The target is a DUF3319 domain-containing protein from Photobacterium proteolyticum.

Target sequence: MVSKRGESQLPLPPVERRSYGDFLLENADGGIDSWKAKINNNVVSGDLDFIKTSIDWWCDRKMILPQKEADTIIPPPRIRREIVIYRGFKIINDTGEKNGWYMLHKGKLLKGTKSAIEEQINLAIRRTRY

Starting antibody Fv, numbered sequentially along each chain: VH: EVQLVESGGGLVQPGGSLRLSCAASGFTLSEYAIHWVRQAPGKGLEWVGWIHSKVGYTDYADSVKGRFTISADTSKNTAYLQMNSLRAEDTAVYYCARMEDAFDYWGQGTLVTVSS VL: DIQMTQSPSSLSASVGDRVTITCRASQDILDDLAWYQQKPGKAPKLLIYSADNLQSGVPSRFSGSGSGTDFTLTISSLQPEDFATYYCQQDFLIPYTFGQGTKVEIK

A model of the two together, with the target as the first chain:
């Protein structure tokens, strides 16, 4: 494990990024509660569900939710596009459904879960090398 | 017979706007990605952006993001390129192309000239 | 963005010559590489897709090879109608990018 001194070591995990609506979501360390987004000049932190809920409330109601109150609120239906970048490829979900992910490669549409699409990307990379 | 026909090119002043059309025939536009590719006079090819109208997804080259918008009207089997805030460096022949395993069909191109 | 570099920028050759044009990608693009022919005043025409697949209706004297970062278009016996500019293009990742072109002149 690399020390805080910053000498020789394996690099930190890449900053994970995705978008939800017009907002950029980032996770610098991979922790489940380490997602961040800037909403109306405020940085909101937490898990993905909290961040998306905060974005939805801001977009729909112009409210920034206090952290401690978010757990008691019924989430609105998701209607915003989520985009994840995996190995340079965009994987997109317009519905919020687990099986609602899709990818467009050379205009061909591949649908499924996020992990199923990621596996297809990995297989395509491996197959071309053979 | 697969065809793509661009139209709407012309002369426009810097800061102006222009809308190009890409009329498709011989295939259903919503089943394919439709791309815009441009070529400045005497220069190479530059990808501009694309649409997949079945899912309503668009993406753009950085050089045109925020200024150009790609849309489609599936009832007319036609894609559009709305160009706003035009600059001299946008002067080019604009092609629309269908993507299969590569750009297998191209239109004939339409010239856009941005000049004072 | 993935940069595509073609070599040479231009060449002159005689009818019947074997012509080779190369294309290098700035990163691994697997086999997601296409070759196009463009004649003056015309739209590009697809020759080769996925590095080595000949498009329907393209003469068999055209062939492609390579994978990863280094790709080649070969014309086995140059014909007078092959006077054109040739472009490679990666279709691995958006934004798709083209090489700067190779102009082939026939003497």
């Amino acid at each position: 494990m690399v020390s805080k001194r910053g000498e020789s070591q394996l690099p930190l995990p890449p900053v994970e990024r995705r978008s939800y609506g017009d907002f950029l979501l980032e996770n610098a360390d991979g922790g489940i509660d380490s997602w961040k987004a800037k909403i109306n000049n405020n940085v909101v932190s937490g898990d993905l569900d909290f961040i998306k809920t905060s974005i939805d409330w801001w977009c729909d109601r112009k409210m920034i939710l206090p952290q401690k109150e978010a757990d008691t609120i019924i989430p609105p239906p998701r209607i915003r596009r989520e985009i994840v970048i995996y190995r340079g490829f965009k994987i997109i979900n317009d519905t919020g459904e687990k099986n609602g992910w899709y990818m467009l490669h050379k205009g061909k549409l591949l649908k499924g879960t996020k992990s199923a699409i990621e596996e297809q990307i990995n297989l395509a990379i491996r197959r071309t090398r053979y | 017979e697969v065809q793509l026909v661009e139209s709407g090119g012309g002369l426009v002043q810097p800061g102006g706007s222009l809308r190009l059309s890409c009329a498709a025939s011989g295939f259903t536009l919503s089943e394919y990605a439709i791309h815009w590719v441009r070529q400045a006079p005497g220069k190479g090819l530059e990808w501009v952006g694309w649409i997949h109208s079945k899912v309503g997804y668009t993406d753009y080259a950085d050089s045109v993001k925020g200024r150009f918008t790609i849309s489609a009207d599936t009832s007319k089997n036609t894609a559009y390129l709305q160009m706003n805030s035009l600059r001299a460096e946008d002067t080019a022949v604009y092609y629309c192309a269908r993507m299969e395993d590569a750009f297998d069909y191209w239109g004939q191109g339409t010239l856009v000239t941005v000049s004072s | 963005d993935i940069q595509m570099t073609q070599s040479p920028s231009s060449l002159s050759a005689s009818v019947g010559d074997r012509v080779t044009i190369t294309c290098r990608a700035s990163q691994d693009i697997l086999d997601d590489l296409a070759w196009y022919q463009q004649k003056p005043g015309k739209a590009p025409k697809l020759l080769i897709y996925s590095a080595d697949n000949l498009q329907s209706g393209v003469p068999s004297r055209f062939s492609g090879s390579g994978s990863g970062t280094d790709f080649t278009l070969t014309i086995s016996s140059l014909q007078p109608e092959d006077f054109a500019t040739y472009y490679c293009q990666q279709d691995f990742l958006i934004p798709y990018t083209f090489g700067q072109g190779t102009k082939v002149e026939i003497k």

All structures and effects described here come from computation, and none has been measured in an experiment.

## Step 1: Heavy-chain 55

What does heavy-chain V55Y do in CDR-H2? It ranks better and becomes the template. Valine packs against target Y102 and L109, with a backbone hydrogen bond to R81. Tyrosine gives up Y102 and R81 but spans L109 and K111, plausibly because a ring covers more of that strand. The pose also shifts, bringing heavy-chain A33 onto target L104 and heavy-chain W50 onto target Y102, so the gain may not be purely local.

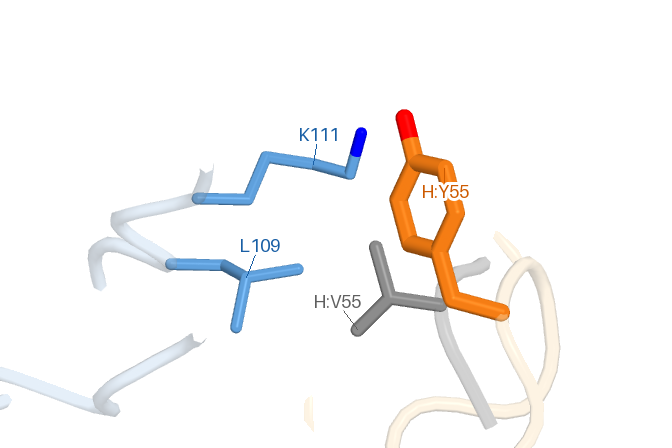
Heavy-chain V55Y overlaid near target L109 and K111, with the old side chain gray, the new orange and target residues blue. In every panel, a dashed line is a polar contact in that particular model; the description keeps to bonds found in a majority of the models.

## Step 2: Heavy-chain 59

How does heavy-chain D59G fare? It ranks far worse, with no reliable pose. This CDR-H2 aspartate forms salt bridges with target R81 and K90 and packs against K90 and I92. Glycine can do neither, which probably removes an anchor.

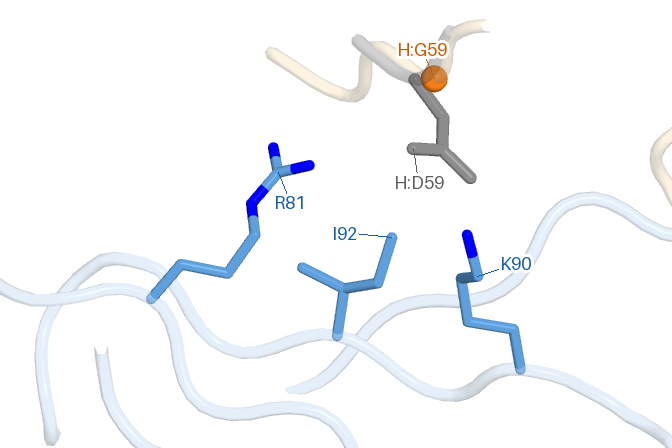
Heavy-chain D59G overlaid near target R81, K90 and I92.

## Step 3: Heavy-chain 55

What about heavy-chain Y55T? The modelled interaction gets weaker. Threonine keeps target L109 but loses K111, even though heavy-chain Y57 gains a hydrogen bond to that lysine. Like valine, threonine is short and branched, so reach seems to matter.

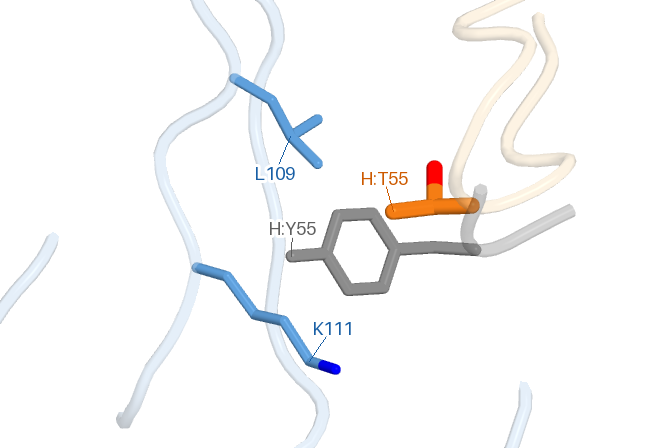
Heavy-chain Y55T beside target L109 and K111.

## Step 4: Light-chain 50

Does light-chain S50Q in CDR-L2 change anything? The ranking stays about level, and serine is kept. Its hydrogen bond to target K106 gives way to glancing contacts with K106, R127 and R129, suggesting that this bond is dispensable.

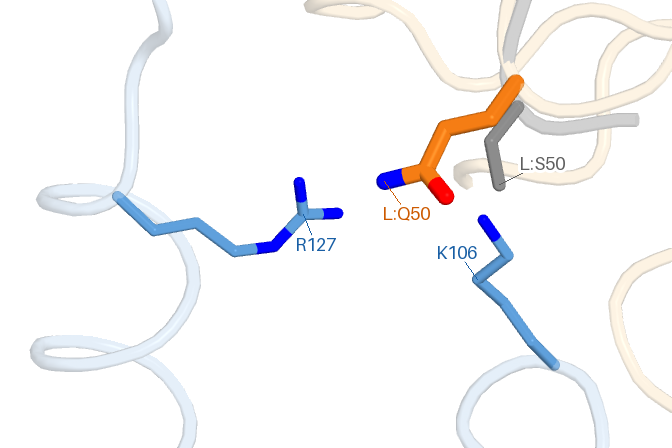
Light-chain S50Q beside target K106 and R127.

## Step 5: Heavy-chain 57

What happens with heavy-chain Y57F in CDR-H2? It performs about the same in silico and is not adopted. Both rings lie against target Y102, L109 and K111, so the hydroxyl apparently adds little.

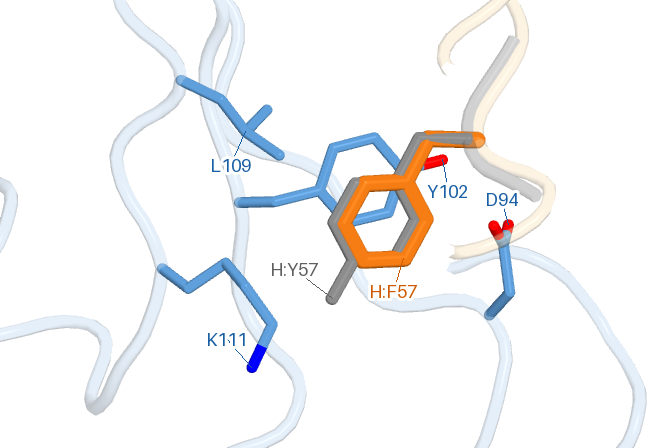
Heavy-chain Y57F among target Y102, L109 and K111.

## Step 6: Heavy-chain 33

And heavy-chain A33G in CDR-H1? It is computed to be strongly unfavorable, and no dependable pose emerges. Alanine rests against target L104. Removing its methyl group may leave a gap there, or glycine may loosen the loop.

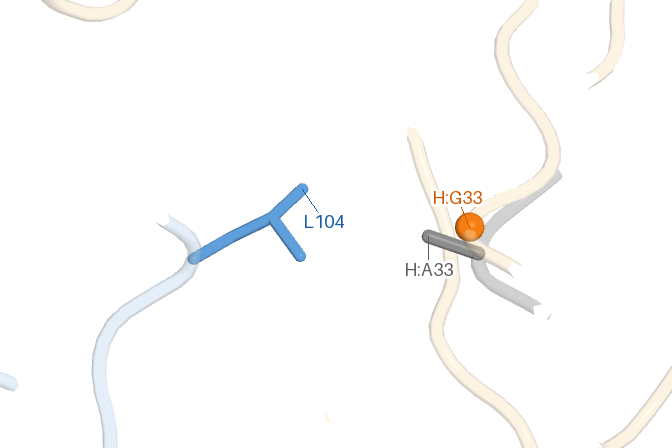
Heavy-chain A33G overlaid near target L104.

## Step 7: Four mutations

How do heavy-chain W50Y and Y57W fare with light-chain D31Y and L93V? The set ranks far worse, without a convincing pose. In the template, heavy-chain W50 covers target Y102 and L104, heavy-chain Y57 packs alongside, and light-chain L93 meets target G88 and F89. Light-chain D31 has no steady partner. Resizing three packing residues may spoil the fit, but no one mutation can be blamed.

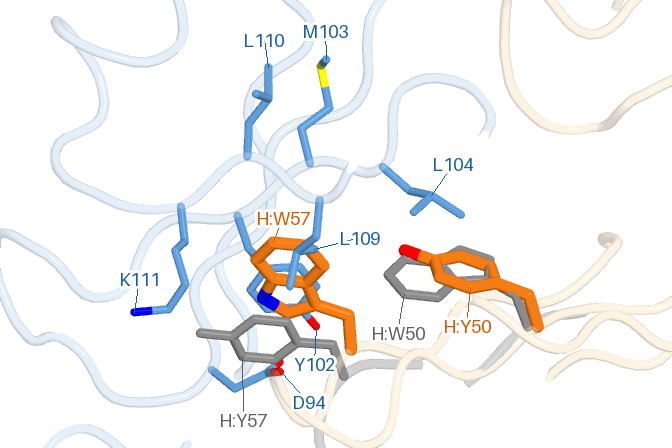
Heavy-chain W50Y and Y57W overlaid near target Y102, L104, L109 and K111.

## Step 8: Light-chain 32

What follows from light-chain D32P in CDR-L1? It underperforms by a wide margin, and its placement is uncertain. Aspartate packs against target K106 and forms a salt bridge with it. Proline removes the charge and constrains the backbone, and either could account for the loss.

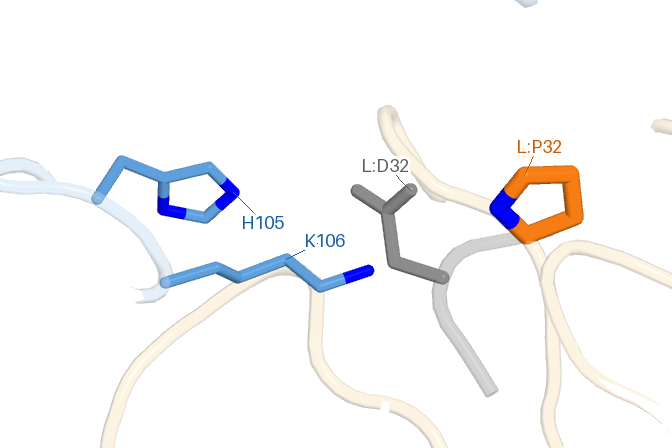
Light-chain D32P beside target H105 and K106.

## Step 9: Four mutations

Where do heavy-chain Y55Q and Y57M, with light-chain D32Q and D52W, leave the design? It ranks far worse and has no trustworthy pose. Both rings over target L109 and K111 go, as does an acid paired with target K106, while light-chain D52 has no steady contact to lose. These changes may add up, but their shares cannot be separated.

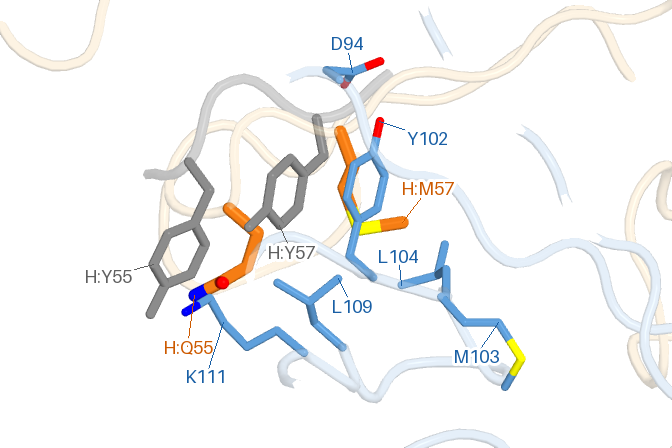
Heavy-chain Y55Q and Y57M overlaid near target Y102, L109 and K111.

## Step 10: Four mutations

What of heavy-chain Y55L and T58P with light-chain L30Q and D91R? The combination is computed to be very unfavorable, with no settled pose. In the template, the heavy-chain T58 backbone hydrogen-bonds to target R81, light-chain L30 packs against target T128, and light-chain D91 pairs with target K106. Arginine could repel that lysine, though the proline, the lost ring or the lost leucine could also be responsible.

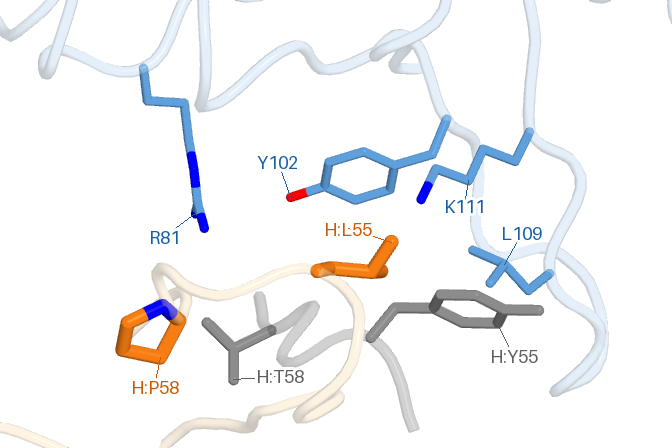
Heavy-chain Y55L and T58P near target R81, L109 and K111.

## Step 11: Heavy-chain 59

How does heavy-chain D59Q compare? The modelled interaction gets much weaker. Glutamine still packs against target I92, but the salt bridges to R81 and K90 are gone. Together with the glycine result, this suggests that the position needs negative charge, and that polarity alone is not enough.

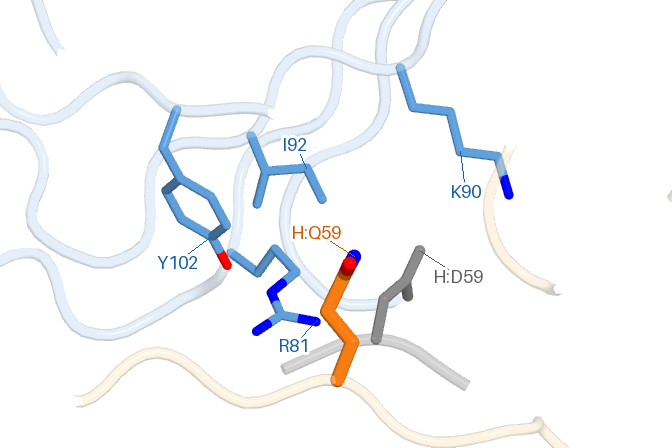
Heavy-chain D59Q among target R81, K90 and I92.

## Step 12: Four mutations

What comes of heavy-chain D101R with light-chain D91G, F92W and I94L? They underperform heavily in silico, leaving the pose unresolved. Two acids near target K106 disappear, one of them a salt-bridge partner, and a positive charge arrives. That is a plausible cause, but light-chain F92, against target F89, and light-chain I94, grazing target L104, change too.

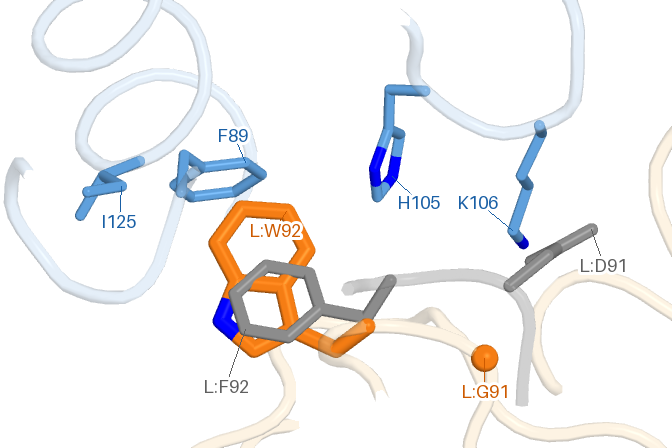
Light-chain F92W and D91G near target F89 and K106.

## Step 13: Four mutations

What do heavy-chain H52Y and M99E do alongside light-chain D91E and I94E? This set ranks better and becomes the template. In CDR-H3, heavy-chain E99 keeps methionine's packing on target K106 and adds G107, hydrogen-bonding to its backbone. In CDR-L3, light-chain E94 trades a faint touch on target L104 for a salt bridge with K90. Heavy-chain Y52 packs against target L109, as histidine does.

Light-chain E91 loses the aspartate's salt bridge to target K106, but light-chain D31 and heavy-chain D101 each gain one. Added acid plausibly suits this lysine-rich surface, although the credit belongs to the set.

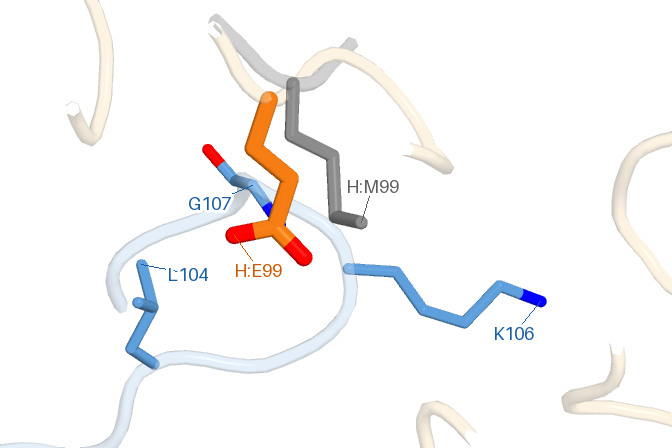
Heavy-chain M99E beside target L104, K106 and G107.

## Step 14: Four mutations

How does heavy-chain D59Y fare with light-chain L30Q, D31E and F92W? The design ranks worse. Heavy-chain Y59 packs against target R81 and D94 in place of the salt bridges to R81 and K90, and light-chain E31 loses the bridge to target K106. In a shifted pose, light-chain Q30 only brushes target G88, while light-chain W92 moves from target G88 and F89 to I85 and the K90 backbone. The lost charge pairs are likely contributors, in line with the other mutations of heavy-chain D59.

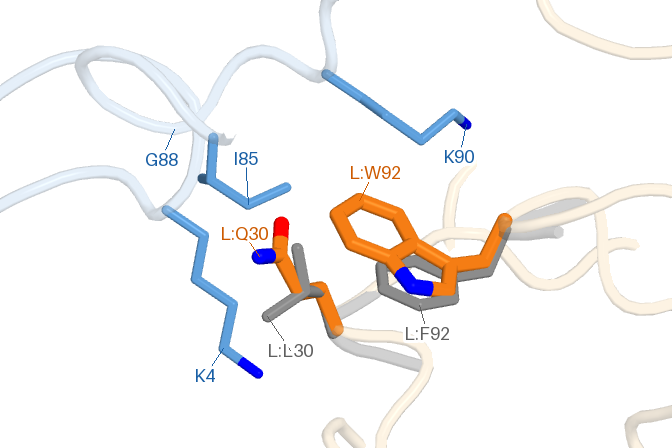
Light-chain F92W and L30Q overlaid near target I85, G88 and K90.

## Step 15: Light-chain 92

What does light-chain F92T do in CDR-L3? It outperforms the template in silico and is carried forward. Threonine lets go of target G88 but keeps F89. Light-chain L30 now packs against target F89 and I125, and light-chain D32 against target H105, although heavy-chain D101 loses its salt bridge. The smaller side chain may let CDR-L1 settle closer.

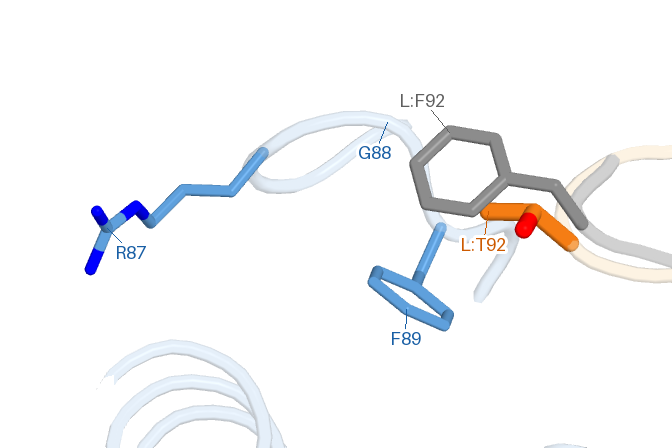
Light-chain F92T beside target G88 and F89.

## Step 16: Heavy-chain 57

Does heavy-chain Y57M make a difference on its own? The ranking hardly moves, and tyrosine stays. Methionine keeps the packing against target Y102, L109 and K111 but lacks the hydrogen bond to K111 that tyrosine makes in this template. As with phenylalanine, nonpolar coverage appears sufficient.

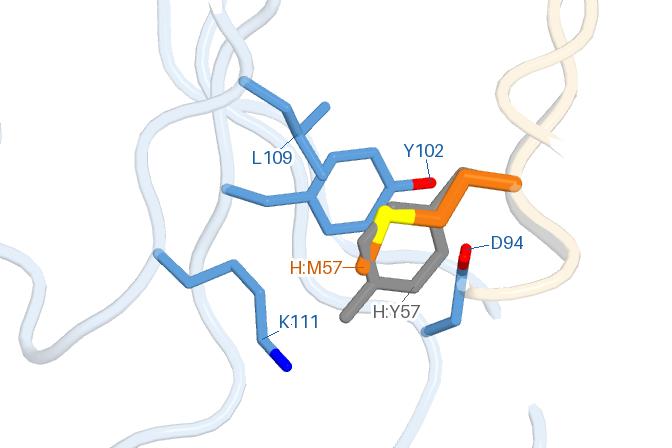
Heavy-chain Y57M among target Y102, L109 and K111.

## Step 17: Light-chain 96

And light-chain Y96A in CDR-L3? It is computed to be unfavorable. Tyrosine only skims target L104, and alanine has no steady contact, which explains little. Light-chain L30, D32 and L93 lose packing on target F89, H105 and K90, respectively, so the ring may support the surrounding loops.

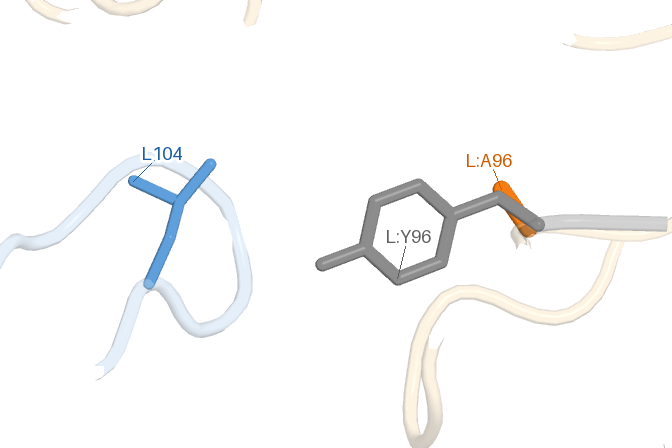
Light-chain Y96A beside target L104.

## What the predictions favor

The best design comes from step 15 and carries heavy-chain H52Y, V55Y and M99E with light-chain D91E, F92T and I94E. It ranks far better than the start, and its predicted interface is moderately confident.

Final sequence: VH: EVQLVESGGGLVQPGGSLRLSCAASGFTLSEYAIHWVRQAPGKGLEWVGWIYSKYGYTDYADSVKGRFTISADTSKNTAYLQMNSLRAEDTAVYYCAREEDAFDYWGQGTLVTVSS VL: DIQMTQSPSSLSASVGDRVTITCRASQDILDDLAWYQQKPGKAPKLLIYSADNLQSGVPSRFSGSGSGTDFTLTISSLQPEDFATYYCQQETLEPYTFGQGTKVEIK

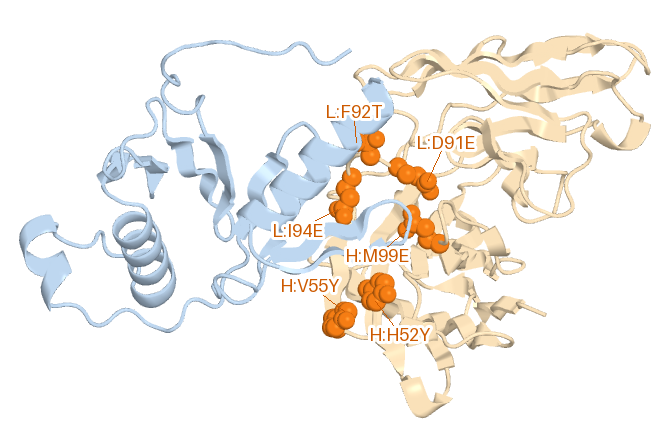
The final complex, with the target pale blue, the binder pale orange and mutated side chains as orange spheres.

The predictions favor acids facing the target's basic residues. Heavy-chain D59 pairs with target R81 and K90 and has the clearest support, with light-chain E94 also reaching K90. Around target K106 sit light-chain D31 and D32 and heavy-chain E99.

The target's strand surface of Y102, L104, L109 and K111 calls for close packing, supplied by heavy-chain A33, W50, Y52, Y55 and Y57. Tyrosine beats the short branched residues at heavy-chain 55, while phenylalanine or methionine serves about equally at heavy-chain 57. Near target F89, the models prefer threonine to phenylalanine at light-chain 92, with light-chain L30 and L93 packing alongside.

The changes to avoid are neutralizing heavy-chain D59, trimming heavy-chain A33 or light-chain Y96, and putting proline at light-chain 32. Arginine near target K106 also looks risky, though it appears only in combination with other mutations.